Changing a minibinder against a Corynebacterium polyketide cyclase/dehydrase

The target was a polyketide cyclase/dehydrase from Corynebacterium.

Target sequence: MSFKTENSAAVTIHAGERAILGVVTDLERLPSWNPAFSFVSPPRADGSHALTVQKVLNGTIVAAASETSTGHVVDFEIDIPGLREHSSFLLESQLDGTTRVTHRIRQAGTLSAVIGQREAALVPGKRLARLARFLETES

Starting binder sequence: MTEKEKKKLKKKYMKKHLKLLKKDLKKQGRSDSEVQEAVKMVEKIFEDYDFYQEGSFSNFLDNFF

Predicted complex (target, then binder):
Amino acid sequence: MSFKTENSAAVTIHAGERAILGVVTDLERLPSWNPAFSFVSPPRADGSHALTVQKVLNGTIVAAASETSTGHVVDFEIDIPGLREHSSFLLESQLDGTTRVTHRIRQAGTLSAVIGQREAALVPGKRLARLARFLETES
Amino acid sequence: MTEKEKKKLKKKYMKKHLKLLKKDLKKQGRSDSEVQEAVKMVEKIFEDYDFYQEGSFSNFLDNFF
């Protein structure tokens, strides 16, 4: 099976890089800013978290943060029935104290076909808007 | 709403979505086997979730991630 998509978006968030990094790496907080995720467990012994999407699809999520020459990258691996996602947030601090955030999403599986290419293309921007709203309401 | 009405609406909305999905996948040049995999995925989602109102499945997909 090969229903694959790859999409990206970028936005400037009016928050510091460290604040954004704290939110995106705190996987248990994911449902608080992205309503597509209904539950994320505490970390398991292997570092993965149990994950529920839209109250129906159960799977796992793993995240890893690393430094880059220009900021930080947080990589995600999400595995649910019918879909595997590899995605990332690239965080690049700006001189004015804001952060440029680039979100890339690669998805594969039968569920990607059900979602459709039009909706999949919108996902990075939707996630960034949800993240920005969450972070900017704290300032 | 009665249980009979709920089942009828759920079936109606599933059929509507499957028609559009099959058309789109065939337009992409997908094989009959690939189309049937996607059909079975939709059927499984509808089996496990209550899509009794117009637009509820579309909203599920719009907010999937």
């Amino acid at each position: 099976m090969s229903f694959k998509t790859e999409n990206s978006a970028a936005v400037t968030i009016h928050a510091g890089e460290r604040a954004i990094l704290g939110v995106v790496t705190d996987l248990e907080r994911l449902p608080s800013w992205n309503p597509a995720f209904s539950f994320v467990s505490p970390p398991r012994a292997d570092g993965s978290h149990a994950l529920t999407v839209q109250k129906v699809l159960n799977g796992t999520i793993v995240a890893a943060a690393s430094e880059t020459s220009t900021g930080h990258v947080v990589d995600f691996e999400i595995d649910i029935p019918g879909l595997r996602e590899h995605s990332s947030f690239l965080l690049e601090s700006q001189l004015d104290g804001t952060t440029r955030v680039t979100h890339r999403i690669r998805q594969a599986g039968t569920l990607s076909a059900v979602i459709g290419q039009r909706e999949a293309a919108l996902v990075p921007g939707k996630r960034l808007a949800r993240l920005a709203r969450f972070l900017e309401t704290e300032s | 709403m009665t249980e009979k009405e709920k089942k009828k609406l759920k079936k109606k909305y599933m059929k509507k979505h499957l028609k559009l999905l099959k058309k789109d996948l065939k337009k992409q040049g997908r094989s009959d086997s690939e189309v049937q995999e996607a059909v079975k995925m939709v059927e499984k989602i509808f089996e496990d979730y209550d899509f009794y109102q117009e637009g509820s499945f579309s909203n599920f997909l719009d907010n999937f991630f």

Every structure and binding effect described here was predicted by computation, not measured.

The first step paired V42I with F64H and appeared to impair predicted binding. In the starting binder, V42 in helix 2 rested against target V114, and F64 in the terminal loop lay among target V53, Q54, L57, I80, L111 and I115. The variant could not be placed reliably on the target. A polar histidine probably suited those largely nonpolar neighbours less well, although the extra bulk at position 42 may also have mattered. The starting design remained the parent, the best design so far and the basis for the next change.

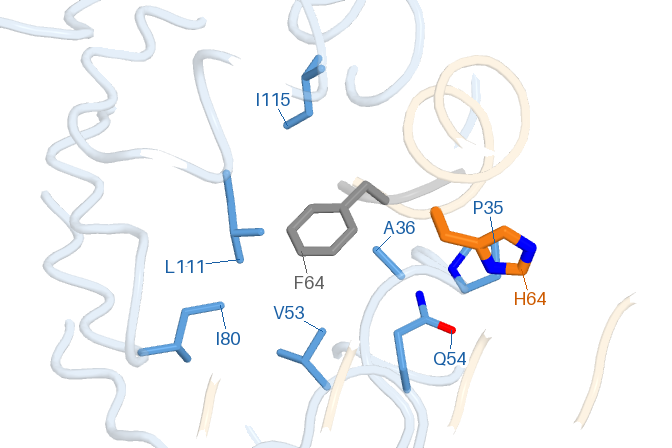
Binder change F64H near target V53, Q54, I80, L111 and I115, with the old side chain gray, the new one orange and target residues blue. Here and below, any dashes link polar atoms that lie close in one sampled model; the text goes by what most predictions agree on, which may be fewer bonds.

D62E registered as a possible gain in predicted affinity. Binder D62, in helix 3, made a backbone hydrogen bond to target K126 but sat near the like charge of target E119. Glutamate kept both features and also packed against E119, while binder F65 gained a contact with target V123. The extra methylene group may have allowed better packing despite the repulsion. The D62E variant became the parent.

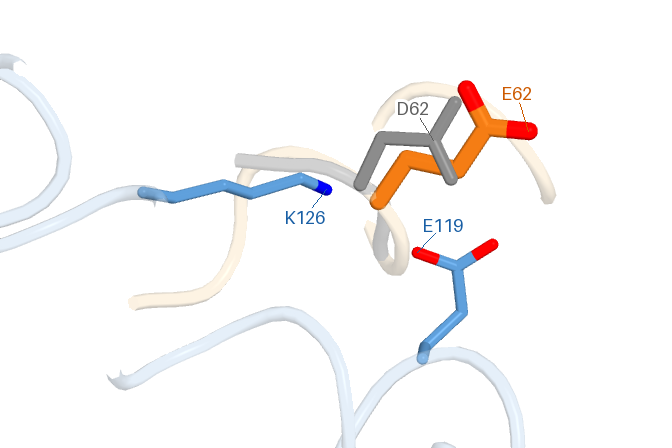
Binder change D62E beside target E119 and K126.

Q28R with L61F was expected to weaken binding greatly. Binder Q28, in helix 1, had only grazed target Q117, whereas L61 in helix 3 lay against target V114 and I115. No dependable complex emerged for the variant. A rigid aromatic ring may have fitted that surface less well than leucine, but its effect could not be separated from that of the added arginine. Neither change was kept.

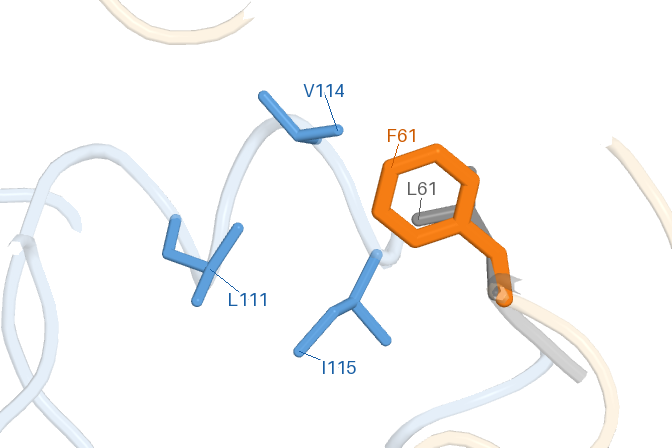
Binder change L61F beside target L111, V114 and I115.

The variant carrying L25P and E62P was predicted to lose a great deal of affinity. Binder L25 had lightly touched target F3 and A113, and E62 had packed against target E119 and bonded through its backbone to K126. The new binding arrangement was uncertain. Both positions were helical, and proline, which restricts the backbone and lacks an amide hydrogen, could have distorted either helix. The parent stood.

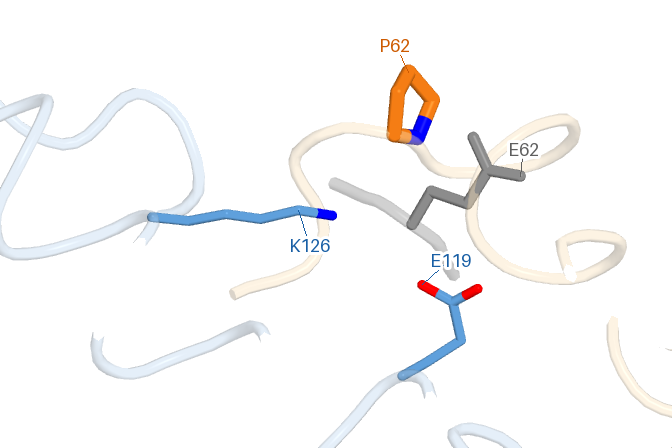
Binder change E62P beside target E119 and K126.

Under N63I, the computed affinity moved sharply downward. Binder N63, at the end of helix 3, had formed a backbone hydrogen bond to target Q54, and the variant had no trustworthy placement. Isoleucine can in principle make the same backbone bond, so the contact alone did not explain the loss. Asparagine may have favored a local shape that positioned the last two residues. The change was discarded.

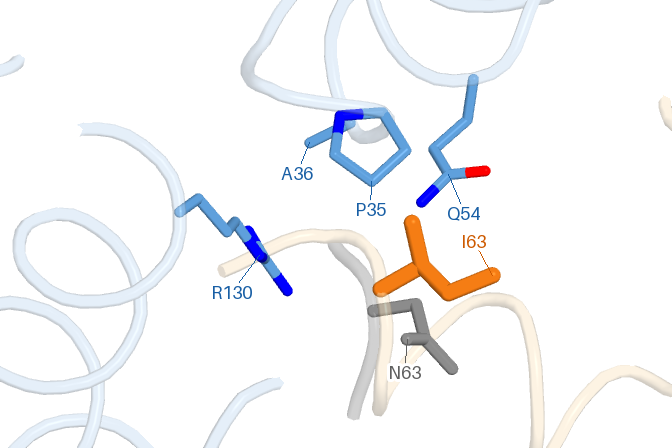
Binder change N63I near target P35, A36, Q54 and R130.

With F65K swapped in, the design ended up a weaker binder in the prediction. The parent's terminal F65 nestled among target F37, L83, Q107, I115, V123 and R127, with backbone hydrogen bonds to N34 and R130. The lysine's contacts could not be established. A flexible, positively charged chain was probably a poor substitute for an aromatic ring in a largely hydrophobic pocket bordered by arginines. F65 was retained.

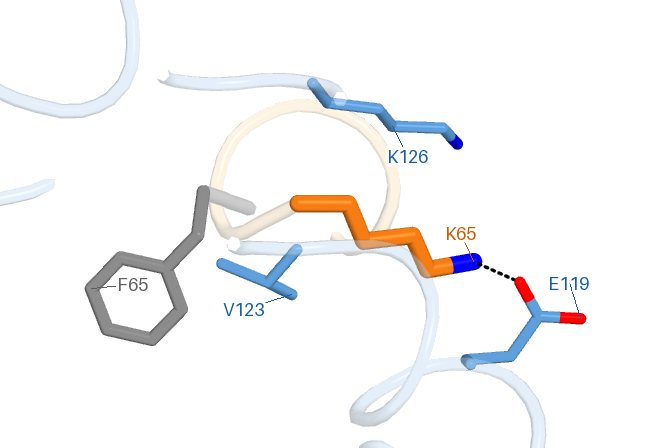
Binder change F65K near target E119, V123 and K126, with the old binder laid onto the new pose.

N63Y appeared to impair modelled binding severely. The parent's backbone bond from N63 to target Q54 could no longer be confirmed, because the complex was poorly defined. Both a branched aliphatic residue and an aromatic one had now fared badly here, suggesting that the end of helix 3 preferred the compact, polar asparagine or the backbone shape it allowed. The parent was unchanged.

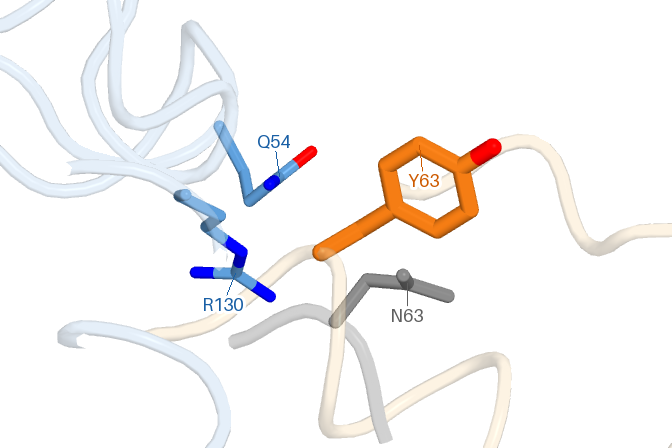
Binder change N63Y near target Q54 and R130.

V42Y registered as a possible loss of predicted affinity. Binder V42 had packed against target V114, but the tyrosine variant did not settle into a reliable complex. Its ring may have crowded a space suited to valine. That reading also fitted the earlier variant with the larger isoleucine, though F64H had confounded that result. Valine stayed.

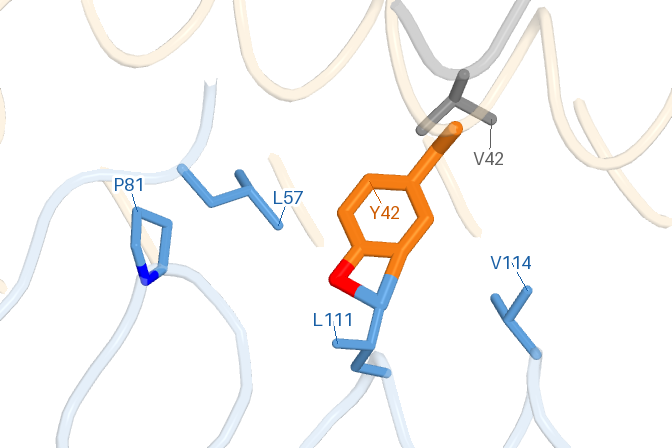
Binder change V42Y near target L57, P81, L111 and V114, with the old binder laid onto the new pose.

K7E together with F65K was expected to weaken binding greatly. Binder K7, in helix 1, had no persistent contact with the target, while F65 had filled the pocket around target F37, L83 and V123. No credible bound structure was obtained. Because F65K alone had been less damaging in the same parent, K7E seemed to add a cost, perhaps by altering charge interactions within the binder. Both changes were dropped.

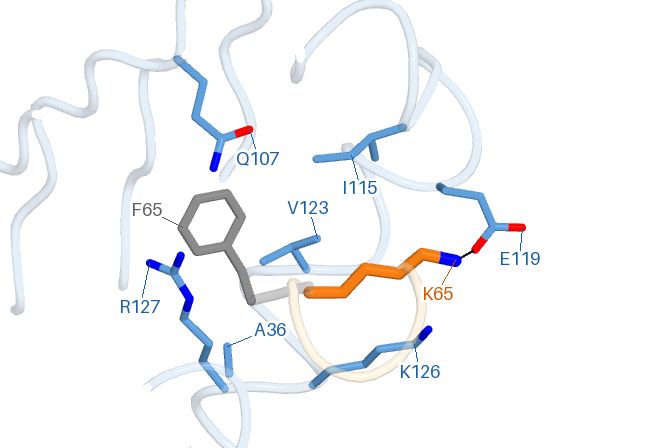
Binder change F65K near target Q107, I115, V123 and R127.

The E62L and F64D variant was predicted to lose much of its affinity. Binder E62 had contacted target E119 and K126, and F64 had covered the patch that included target V53, L57, I80, L111 and I115. Where the replacements would sit was unresolved. Burying aspartate among nonpolar side chains is usually costly because its charge must shed water, making F64D a plausible cause, but neither change was tested alone. The parent was kept.

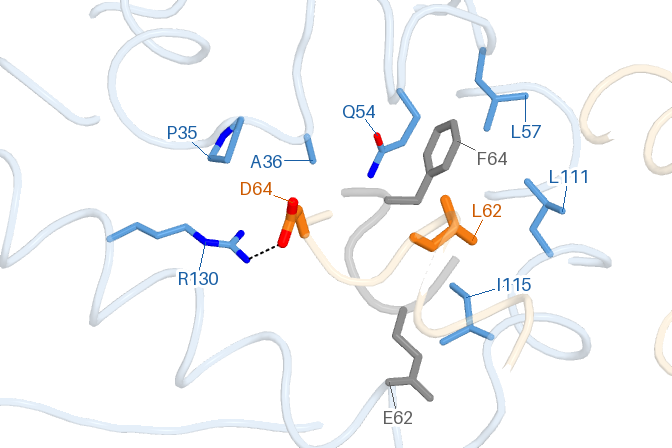
Binder changes F64D and E62L near target Q54, L57, L111, I115 and R130, with the old binder laid onto the new pose.

Under Q28T and L61W, the predicted affinity fell. Binder Q28 had brushed target Q117, and L61 had packed against target V114 and I115; the variant gave no dependable contacts to compare. Both aromatic replacements at position 61 had now accompanied a loss, which was consistent with limited room, although each had come with a change at position 28. This pair was set aside.

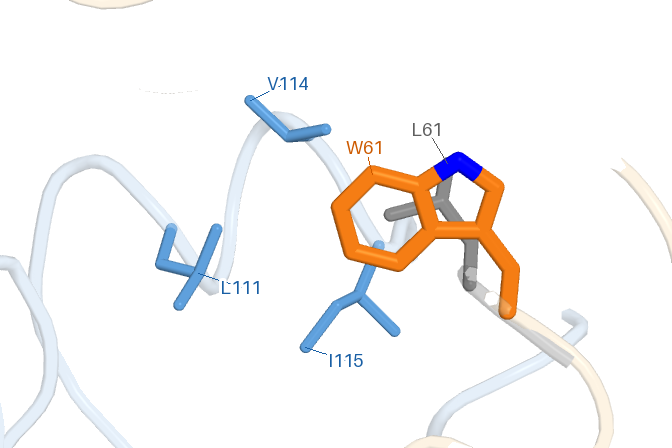
Binder change L61W beside target L111, V114 and I115.

With L21P and F57S swapped in, the design was modelled as a far weaker binder. Binder L21 in helix 1 had made glancing contact with target A113 and V114, as had F57 in helix 3 with V114. The variant's position on the target was uncertain. Such light contacts hardly accounted for so large a loss, so the fold itself may have suffered, through a proline in a helix, the removal of a large hydrophobic group, or both. Neither change was carried forward.

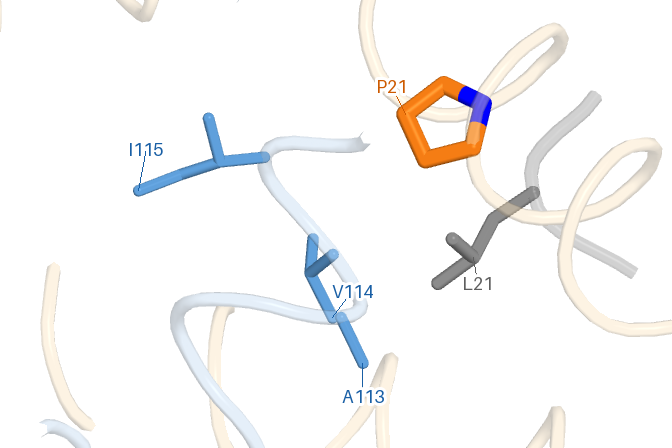
Binder change L21P near target A113, V114 and I115.

D24R with I45L appeared to improve predicted binding. Binder D24, in helix 1, had lacked a stable target contact, whereas R24 formed hydrogen bonds to the backbone of target A113 and V114. Arginine is long and can donate hydrogen bonds to the carbonyl groups often exposed near the end of a helix. In helix 2, binder position 45 only skimmed target L111 both before and after. The new bonds offered the more visible explanation, but the gain belonged to the pair, and both changes entered the parent.

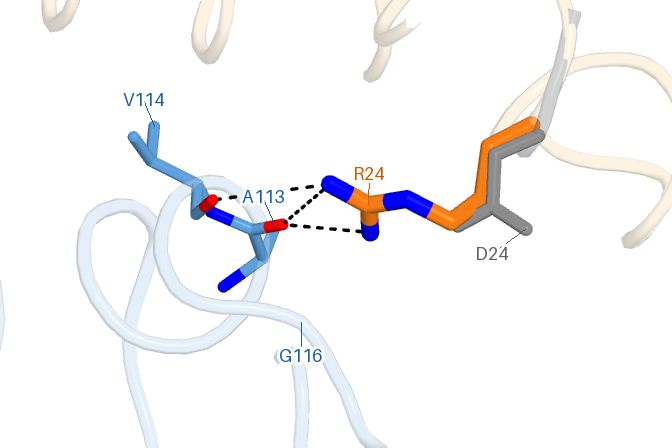
Binder change D24R beside target A113, V114 and G116.

F57V registered as a possible loss of computed affinity. In this parent, binder F57 packed against target V114, while the shorter valine made no lasting target contact. Elsewhere, binder L45 gained packing against target L57, and binder E62 lost its packing against target E119. Position 57 seemed to need enough bulk to reach V114 and perhaps to hold helix 3 in place. Phenylalanine was retained.

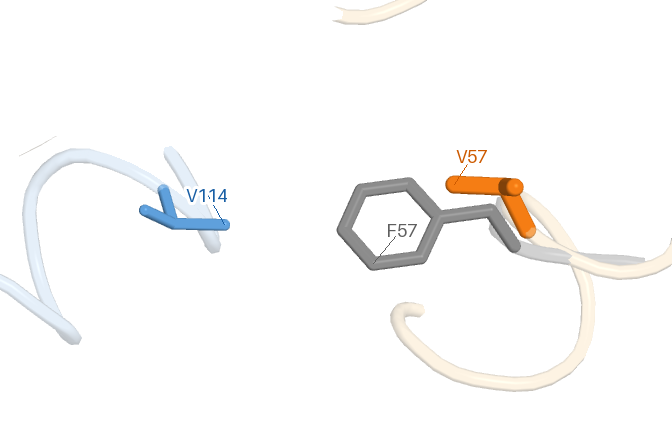
Binder change F57V beside target V114.

D48A with F64I was expected to strengthen binding greatly. Binder D48, in helix 2, had just reached target V56, and alanine had no consistent contact. F64 had lain against target V53, L57, I80, L111 and I115, whereas I64 met Q54, L111 and I115. Binder F65 now reached target I80, and a hydrogen bond from binder E37 to target T110 was lost. Unlike the histidine and aspartate tried earlier, isoleucine kept position 64 nonpolar, and its smaller size may have let F65 seat better. Alanine may also have stabilized helix 2, so the credit could not be divided. Both changes passed into the parent.

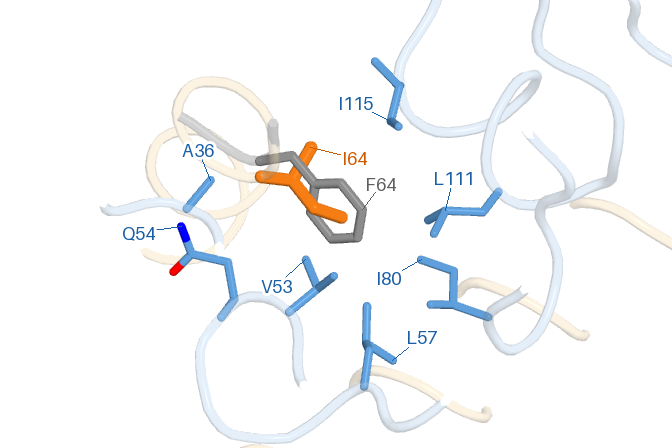
Binder change F64I among target V53, Q54, L57, I80, L111 and I115.

The R24M and F57H variant was predicted to suffer a large loss of affinity. Binder R24 had bonded to the backbone of target A113 and V114, and F57 had rested on V114. No reliable complex was found after the changes. Methionine cannot donate arginine's side-chain hydrogen bonds, and histidine is more polar than phenylalanine, so either could have loosened the hold on this target helix. The parent stayed as it was.

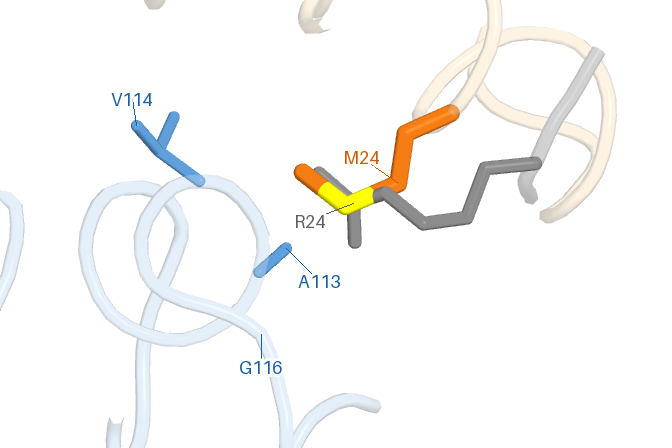
Binder change R24M beside target A113, V114 and G116.

Under Y49G, the modelled affinity moved upward. Binder Y49, in the loop after helix 2, had packed against target V56 and hydrogen bonded to the backbone of Q54. Glycine gave up the bond and scarcely reached V56, but binder F60 now packed against that residue. Removing the ring may have made room for F60, or glycine may have eased the turn of the loop. The change was carried forward.

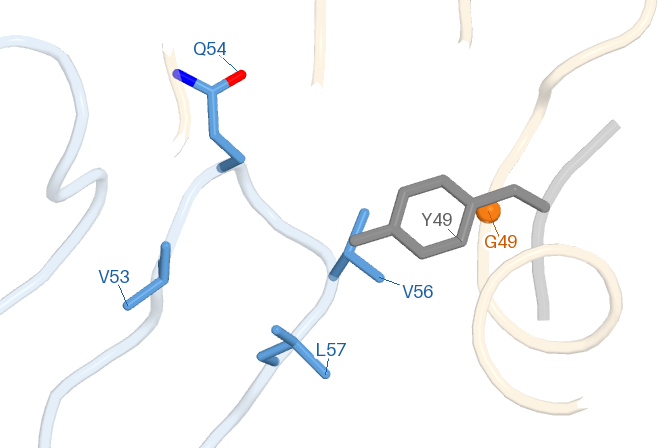
Binder change Y49G near target V53, Q54, V56 and L57.

With L18K swapped in, the design ended up a stronger binder in the prediction. Neither residue at this helix 1 position touched the target steadily. The new contacts arose elsewhere: binder L25, M41 and L45 packed against target F3, G82 and L111, respectively. Lysine may have suited a partly exposed site or subtly shifted the helices, but no direct contact explained the gain. L18K was kept.

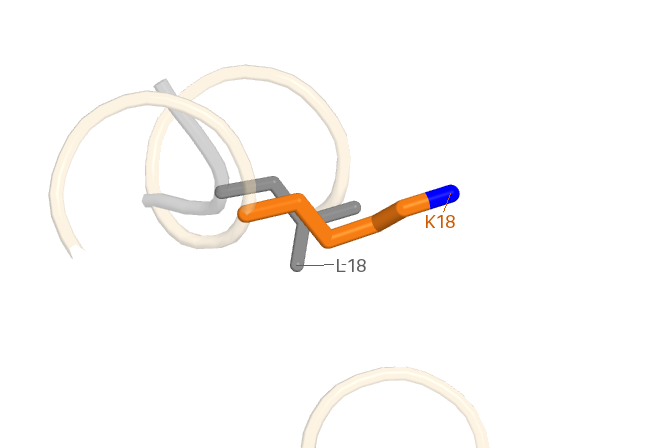
Binder change L18K, with no target residue close enough to be drawn.

The best design in the series carried L18K, D24R, I45L, D48A, Y49G, D62E and F64I. It ranked far above the start in predicted binding, and its interface was modelled with confidence.

Final binder sequence: MTEKEKKKLKKKYMKKHKKLLKKRLKKQGRSDSEVQEAVKMVEKLFEAGDFYQEGSFSNFLENIF

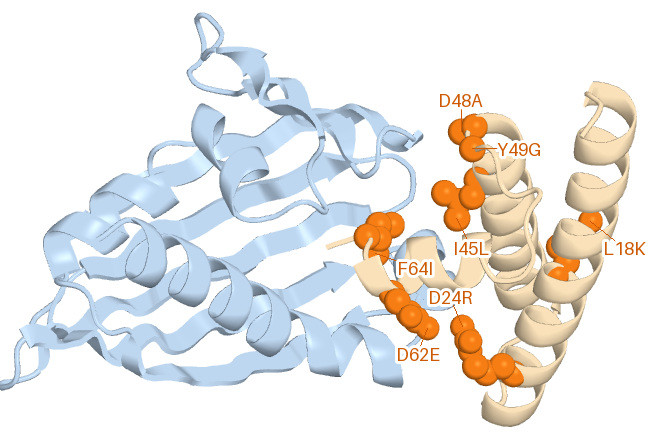
The whole final complex, with the target pale blue, the binder pale orange and the side chains that differ from the start as orange spheres.

For this target, the predictions favored a binder with a hydrophobic C-terminus. Binder F65 placed an aromatic ring among target F37, I80, L83, Q107, I115 and V123, and bonded through its backbone to N34 and R127. Beside it, the best design used isoleucine at position 64 against target V53, L111 and I115. Leading into this tail, asparagine was preferred at binder position 63 and glutamate at 62, with backbone bonds to target Q54 and K126, respectively.

The predictions also favored surrounding target V114 with nonpolar side chains, supplied by binder L21, M41, V42, F57 and L61, while R24 bonded to the nearby target backbone. Binder L45 covered target L57 and L111, F60 covered target Q54 and V56, and binder L25, R30, E34 and A38 gathered around target F3. Glycine at binder position 49 and lysine at 18 were preferred despite little or no direct contact.

The single changes argued against lysine at binder position 65, bulky replacements for N63, a large ring at 42 and a small side chain at 57. Less certainly, the paired changes argued against polar or charged residues at 64, aromatic rings at 61, the loss of arginine at 24 and proline within the helices.